The starting design is an antibody Fv directed against the ribosome-associated translation inhibitor RaiA from Bacteroidota, and it sits across several of the target's strands and their adjoining loops. All structures and binding effects described here are computed estimates that experiments would have to confirm.

Target sequence: MNVQIQTVHFDADSKLIDHVNKKIQKLNTFYDRIVSVDVFLKLDNFAHQIKDKTAEIRVRIPRQDLFVKHESKSFEESFDLAFDSLVNQVKRKKEKKFQ

Starting design: VH: QVQLVQSGAEVKKPGASVKVSCKAFGYTFTESDIHWVRQAPGQGLEWVGWIYPANGNTNYAQKFQGRVTMTRDTSISTAYMELSRLRSDDTAVYYCARGSADSDLPMVLEYWGQGTMVTVSS VL: DIQMTQSPSSVSASVGDRVTIACRASQSIDDYLNWYQQRPGKAPQLLIYAASTLQSGVPSRFSGSGSGTDFTLTINSLQPEDFATYYCQQRYDLPLTFGGGTKLEIK

The predicted pose of the binder on its target:
């Protein structure tokens, strides 16, 4: 499983990067055919925007891509919410395979 | 209109390396994977791997692992495939192809470059 | 790896004929199958994805069917431009693999 974390318009500290890496590695407990995971952490520089920290997660599986996005005022919160949505989508895709 | 334009034919000796380019037009280069597929003369199609131009992440067929390197330059919307330690059986037309941007249709190769002939001979 | 087997390897036909090309996967790939057409000296072009869905701009004389391991491409009322080589490709698992091709020749 190839994991890439890219930051846009800010420098992430190691604690944030470690948190993201640890959570992403847990995806293997839900699905064992994940090819790659791409995480983008983006600071939006628009004036007056309170929720300016976006986390995007794209998971590549040979048969389908999964994409989730969340924004808030904290990168950790945005990532955790996006990750929870991603886990739910992974579970739903697996369940639909047996229907 | 989506178009992929590849670099010209190459003639190489065994043991050399070759780098083929693929310039993208008519879409946002970073939104879709670029796949590389080769075809030996008179033969079928063989998948080499893909690159995600947004971050440069790659996946290679096991057969090419250790000999192929895929890169991109997003400033000129160009993908590259480099194959090292060339052998005569690497003689083929090398195609780049854009994967679908639709998340339900990954690995559907919608648009293809014109191909680049790489000839490996002593 | 998932092996894709096409038959026949070649077929001769006349304009106006109906042609059927078979593709078999070494394991179930559900409907994760694409068909490509390659005219002589040209790059492949996507015809069909998801076993039966025509790509935009592909004439309705092309149709695809099948699921699991056995798939069929059918060309109704052949036209001169249909004389080409046809490839199936699975996208169920990596590596992506193609059938050996079926060359459609003018009789």
């Amino acid at each position: 499983m190839n994991v890439q974390i890219q930051t846009v318009h800010f420098d992430a500290d190691s604690k944030l990067i470690d948190h993201v890496n640890k959570k992403i590695q847990k995806l293997n407990t839900f699905y064992d055919r994940i090819v790659s995971v791409d995480v983008f952490l983006k600071l939006d520089n628009f004036a007056h925007q309170i929720k300016d920290k976006t986390a995007e997660i794209r998971v590549r599986i040979p048969r389908q891509d999964l994409f989730v996005k969340h924004e808030s005022k904290s990168f950790e919160e945005s990532f955790d919410l996006a990750f929870d949505s991603l886990v739910n989508q992974v579970k739903r895709k697996k369940e639909k395979k047996f229907q | 209109q989506v178009q992929l334009v590849q670099s010209g034919a190459e003639v190489k000796k065994p043991g050399a390396s070759v780098k083929v380019s693929c310039k993208a037009f008519g879409y946002t280069f970073t939104e879709s994977d670029i796949h590389w597929v080769r075809q030996a003369p008179g033969q079928g199609l063989e998948w080499v791997g893909w690159i995600y131009p947004a971050n440069g992440n790659t996946n290679y067929a096991q057969k090419f692992q250790g000999r192929v390197t895929m890169t991109r330059d997003t400033s000129i919307s160009t993908a590259y495939m480099e194959l090292s330690r060339l052998r005569s059986d690497d003689t083929a037309v090398y195609y780049c192809a854009r994967g679908s941007a639709d998340s339900d249709l990954p690995m559907v190769l919608e648009y293809w470059g014109q191909g680049t002939m790489v000839t490996v001979s002593s | 790896d998932i092996q894709m087997t096409q038959s026949p390897s070649s077929v001769s036909a006349s304009v106006g004929d109906r042609v059927t090309i078979a593709c078999r996967a070494s394991q179930s790939i559900d409907d994760y199958l694409n068909w490509y057409q390659q005219r002589p000296g040209k790059a492949p072009q996507l015809l069909i994805y998801a076993a039966s869905t025509l790509q935009s701009g592909v004439p309705s004389r092309f149709s695809g069917s099948g699921s699991g391991t056995d798939f069929t491409l059918t060309i109704n009322s052949l036209q001169p431009e249909d004389f080409a080589t046809y490839y199936c490709q699975q996208r169920y698992d990596l590596p992506l693999t193609f059938g050996g091709g079926t060359k459609l020749e003018i009789k």

Numbering runs sequentially along each chain shown, without an antibody scheme. Binder residues are marked heavy or light, and unmarked residues belong to the target. In CDR-H2, heavy Y52 rests against D38, F40, R58 and R60, while heavy N55 and heavy N57 hydrogen-bond to D38. R60 also meets heavy W50 and forms a salt bridge with heavy D33. CDR-H3 runs along R63, Q64 and D65, with heavy D104 reaching K93. Light Y32, light R91 and light Y92 gather around R63, light D93 pairs with R33, and light L94 lies on V35. Each mutant is made from, and compared with, the best design so far, called the baseline.

Once heavy P106N is made, the predicted interaction with the target is essentially preserved. The CDR-H3 proline lies against R63, Q64 and D65. Asparagine gives up the R63 contact but hydrogen-bonds to D65 and the backbone of I61, so polar gains may offset lost packing. The baseline keeps proline.

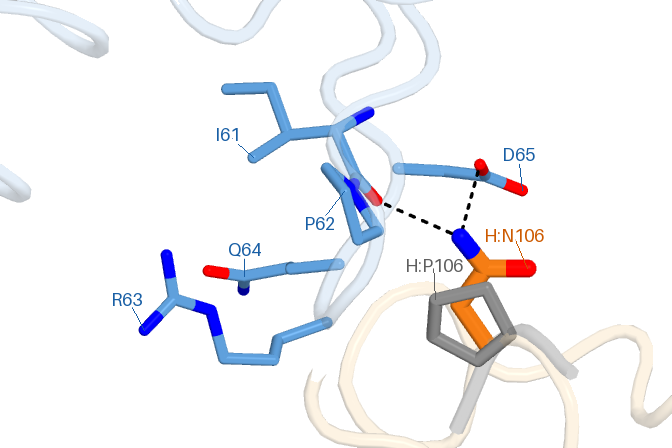
Heavy P106N beside target residues I61 to D65, with the old side chain gray, the new one orange and the target's residues blue. Here and below, any dashes link polar atoms that lie close in one sampled model; the text follows the consensus of the predictions, so the two can differ.

The light R91T mutant is predicted to bind far less tightly than the baseline. The CDR-L3 arginine hydrogen-bonds to the backbone of R63, which a short threonine probably cannot reach. The mutant cannot be placed reliably on the target, so this explanation is tentative. Arginine stays.

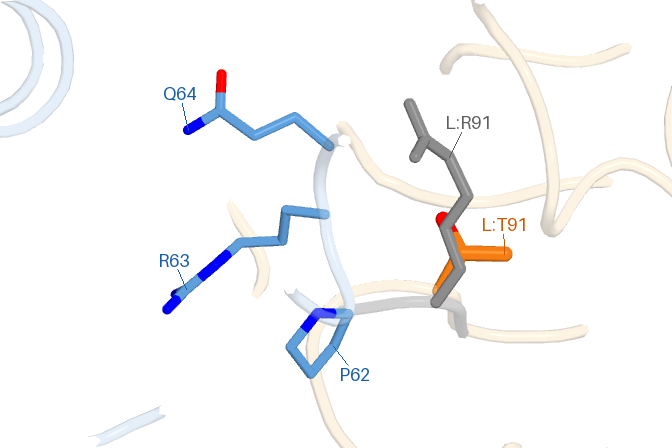
Light R91T, laid onto the earlier design's pose, near target P62, R63 and Q64.

Light L94Y against the baseline gives a large advantage in computed binding to the mutant. Both leucine and tyrosine at this CDR-L3 position contact V35, and the broader ring may cover that nonpolar side chain better. Elsewhere, the salt bridge from heavy D104 to K93 is lost, so the contacts do not account for the size of the gain. The swap is carried forward.

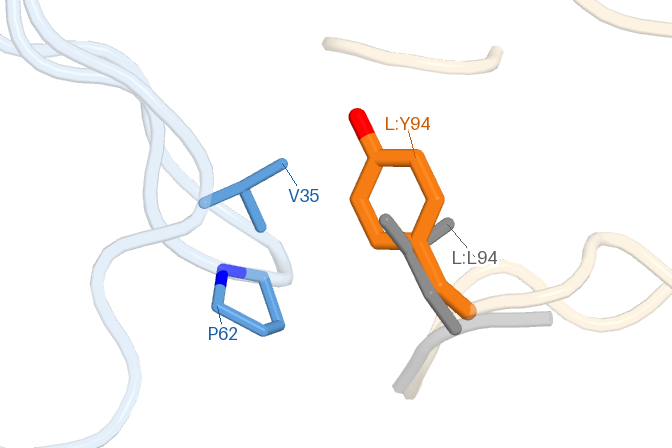
Light L94Y with target V35 and P62.

After heavy D104L + light Y32F, the expected affinity is far lower. In the baseline, heavy D104 hydrogen-bonds to Q64, and light Y32 in CDR-L1 lies against R63. The swaps remove a carboxylate and a hydroxyl beside a polar stretch of the target. No dependable pose emerges, and the loss cannot be assigned to either swap alone. Neither is kept.

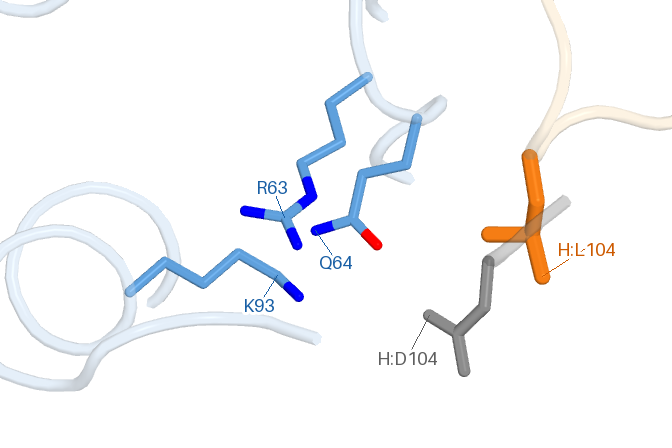
Heavy D104L with target R63, Q64 and K93.

Once heavy D104E + light Y32H is introduced, the modelled interaction is severely undermined. Glutamate retains the charge on a longer arm, while histidine offers a smaller, more polar ring. These changes could disturb the contacts with Q64 and R63 respectively, but the mutant's placement is too uncertain to tell. The baseline stands.

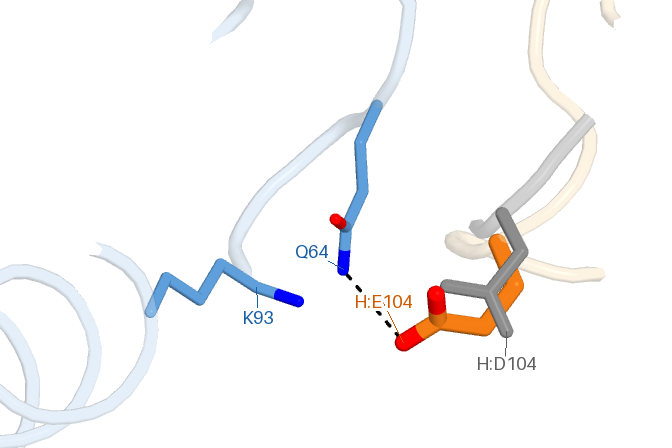
Heavy D104E with target Q64 and K93.

The heavy D104S mutant is predicted to bind less tightly than the baseline. Serine only grazes R63 and Q64, and the hydrogen bond to Q64 disappears. Because the swap is made alone, it suggests that this position benefits from a polar side chain long enough to reach Q64. Aspartate is retained.

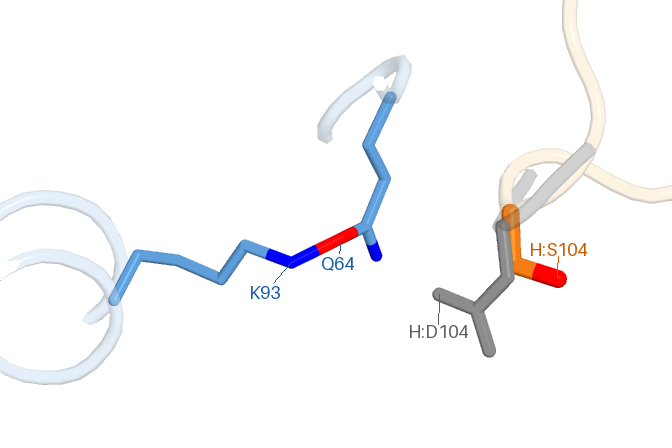
Heavy D104S with target Q64 and K93.

Heavy N59A against the baseline is roughly a tie in predicted binding. This CDR-H2 asparagine has only marginal contact with V35, and alanine merely brushes N2 and V35. Nearby, heavy N55 gains contact with Q4 as heavy N57 loses a hydrogen bond to N2. The original amide appears to contribute little, and the swap is not adopted.

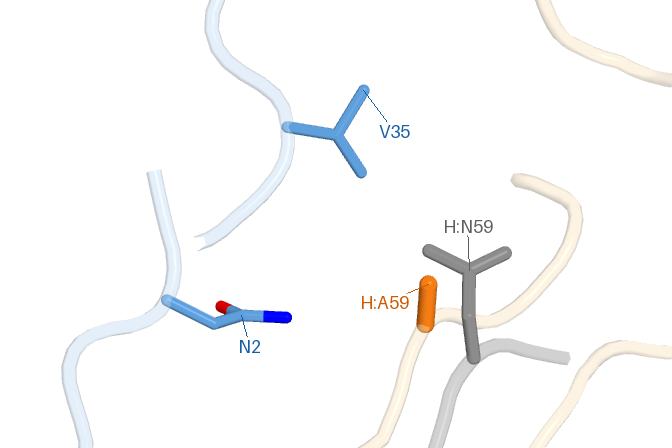
Heavy N59A with target N2 and V35.

After heavy Y52W, the computed affinity is lower. Tryptophan lies against D38, F40, R58 and R60, just as tyrosine does, and heavy N57 even gains packing against D38. These contacts leave the loss unexplained, although the bulkier indole may fit less comfortably among them. Tyrosine stays.

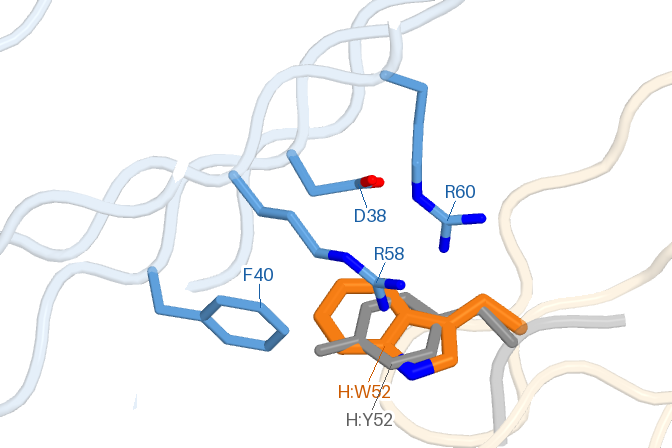
Heavy Y52W among target D38, F40, R58 and R60.

Once heavy N55S is made, the predicted interaction is strengthened. Serine preserves the asparagine's hydrogen bond to D38 and its contact with F40, and adds packing against D38 and a bond from its own backbone to Q6. Heavy N57 also settles against D38 and exchanges its earlier bond to N2 for bonds to the backbones of N2 and V37. The smaller side chain plausibly lets CDR-H2 sit closer to the strands. This mutant becomes the baseline.

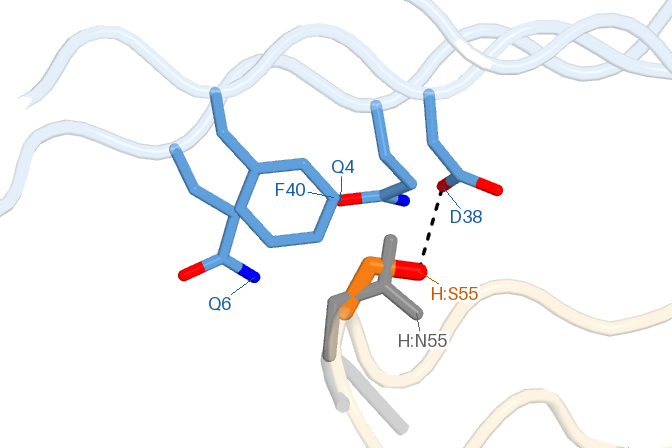
Heavy N55S with target Q4, Q6, D38 and F40.

The light Y92F mutant is expected to bind about as tightly as the baseline. Either ring rests against R63, and the hydrogen bond to that residue comes from the binder's backbone, so it survives the swap. The hydroxyl seems dispensable, though the baseline retains it.

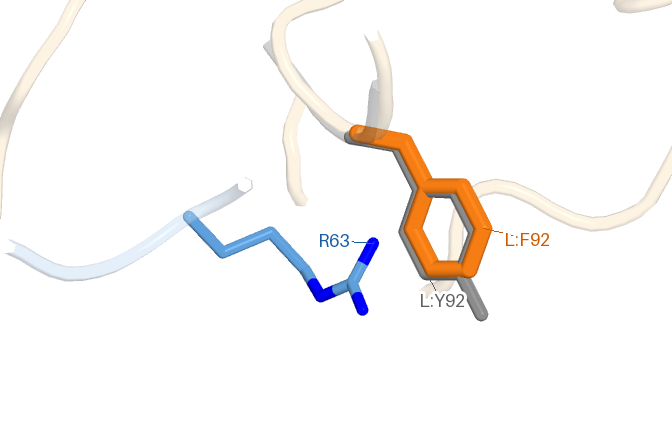
Light Y92F beside target R63.

Heavy N59L + heavy M107D against the baseline gives the advantage in modelled binding to the mutant. Leucine takes over the contact that asparagine now makes with V35, offering a nonpolar partner to a nonpolar residue. In CDR-H3, a methionine with no consistent target contact becomes an aspartate that forms a salt bridge with R60. That arginine also gains a contact from heavy P106 and a hydrogen bond from light Y94, while packing is lost between heavy N57 and D38 and between heavy P106 and D65. Either swap could supply the benefit, and both are carried forward.

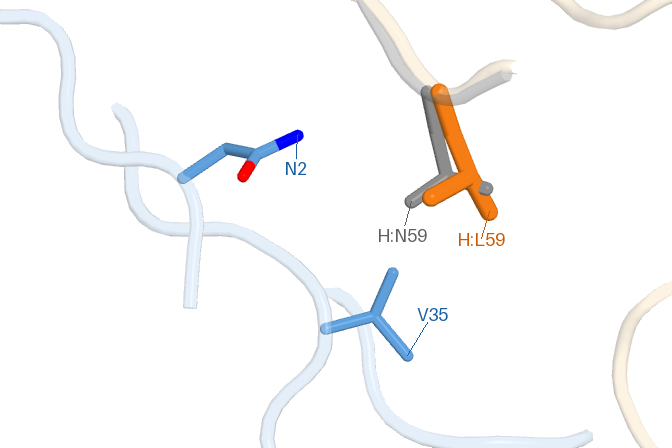
Heavy N59L with target N2 and V35.

After heavy Y52F, the predicted affinity is about the same. Phenylalanine reproduces the tyrosine's contacts with D38 and R58. Together with the tryptophan result, this suggests that ring size matters more here than the hydroxyl. The baseline is unchanged.

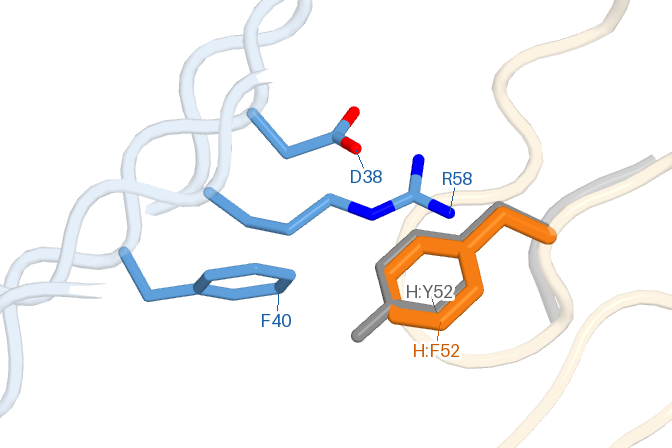
Heavy Y52F with target D38, F40 and R58.

Once light Y94F is made, the computed interaction is largely preserved. The ring stays on V35 and adds P62, but can no longer hydrogen-bond to R60. CDR-H3 also changes partners: heavy S103 and heavy D104 lose their bonds to Q64, heavy D104 pairs with K93, and packing against D65 passes from heavy S103 to heavy P106. The ring itself thus seems to be the useful feature. Tyrosine remains in the baseline.

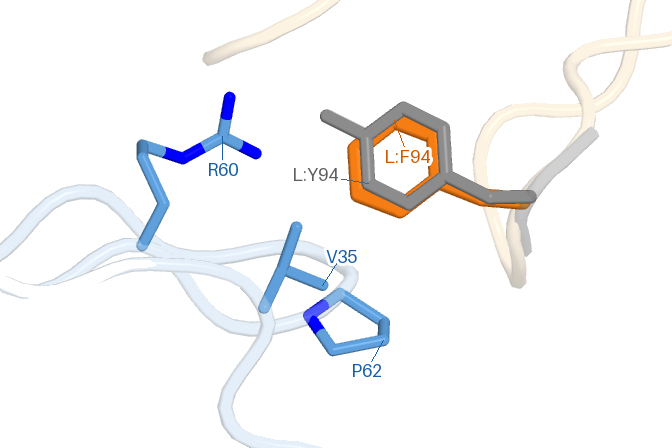
Light Y94F with target V35, R60 and P62.

The heavy D104N mutant is predicted to bind about as tightly as the baseline. Asparagine is similar in size to aspartate and maintains the hydrogen bond to Q64, which serine loses. Reach and hydrogen bonding therefore appear more important here than charge. The swap is not carried forward.

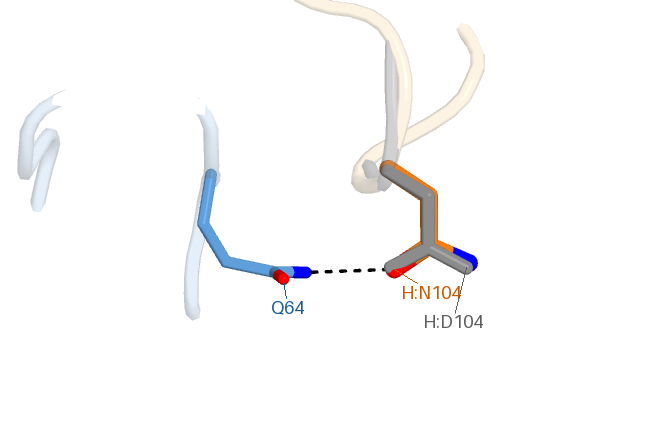
Heavy D104N beside target Q64.

Heavy D33E against the baseline leaves the advantage in predicted binding with the baseline. Both acids at this CDR-H1 position form salt bridges with R58 and R60, but the longer glutamate also brings its negative charge near D65. Repulsion between the two is a likely cause of the loss, and aspartate is kept.

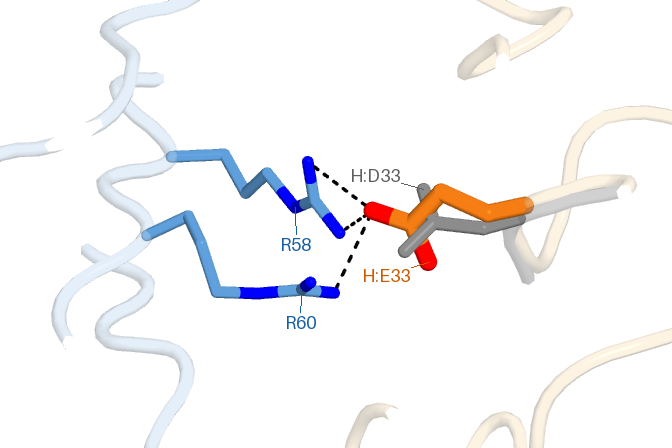
Heavy D33E with target R58 and R60.

After heavy D104R + light Y32M, the expected affinity is much lower. Methionine still lies against R63, and light Y92 gains a hydrogen bond there, but the new arginine scarcely meets R63 or Q64. The bonds to Q64 from both heavy D104 and the backbone of heavy S103 are gone. A positive charge beside R63 may be unfavorable, as may the loss of the aromatic ring, and the two effects cannot be separated. Neither swap is retained.

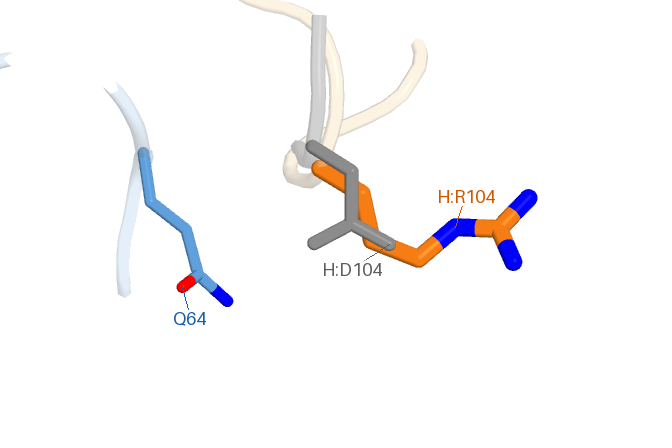
Heavy D104R beside target Q64.

The best design overall is light L94Y + heavy N55S + heavy N59L + heavy M107D. It is predicted to bind far better than the starting design, and its interface is modelled with confidence.

Final design: VH: QVQLVQSGAEVKKPGASVKVSCKAFGYTFTESDIHWVRQAPGQGLEWVGWIYPASGNTLYAQKFQGRVTMTRDTSISTAYMELSRLRSDDTAVYYCARGSADSDLPDVLEYWGQGTMVTVSS VL: DIQMTQSPSSVSASVGDRVTIACRASQSIDDYLNWYQQRPGKAPQLLIYAASTLQSGVPSRFSGSGSGTDFTLTINSLQPEDFATYYCQQRYDYPLTFGGGTKLEIK

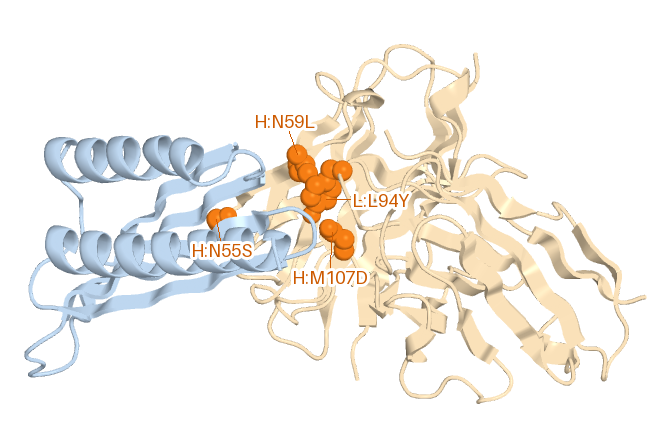
The whole final complex, with the target pale blue, the binder pale orange and the side chains that differ from the start as orange spheres.

The predictions favor a binder that meets R58 and R60 with short acidic side chains and covers V35 with an aromatic ring. Heavy D33 and heavy D107 supply the charge, while tyrosine or phenylalanine at light 94 lies on V35 alongside heavy L59, although heavy L59 and heavy D107 are supported only as a pair. Around D38 and F40, the preference is for a small hydrogen-bonding serine at heavy 55 and a single six-membered ring at heavy 52, with heavy N57 bonding to the target's backbone. Along R63 and Q64, the models favor arginine at light 91 and aspartate or asparagine at heavy 104, and they accept either tyrosine or phenylalanine at light 92.

The same predictions argue against tryptophan at heavy 52, a longer acid at heavy 33, threonine at light 91 and serine at heavy 104. Changing heavy D104 and light Y32 together is strongly disfavored in every combination tried, so keeping light Y32 is prudent even though its own contribution is never isolated.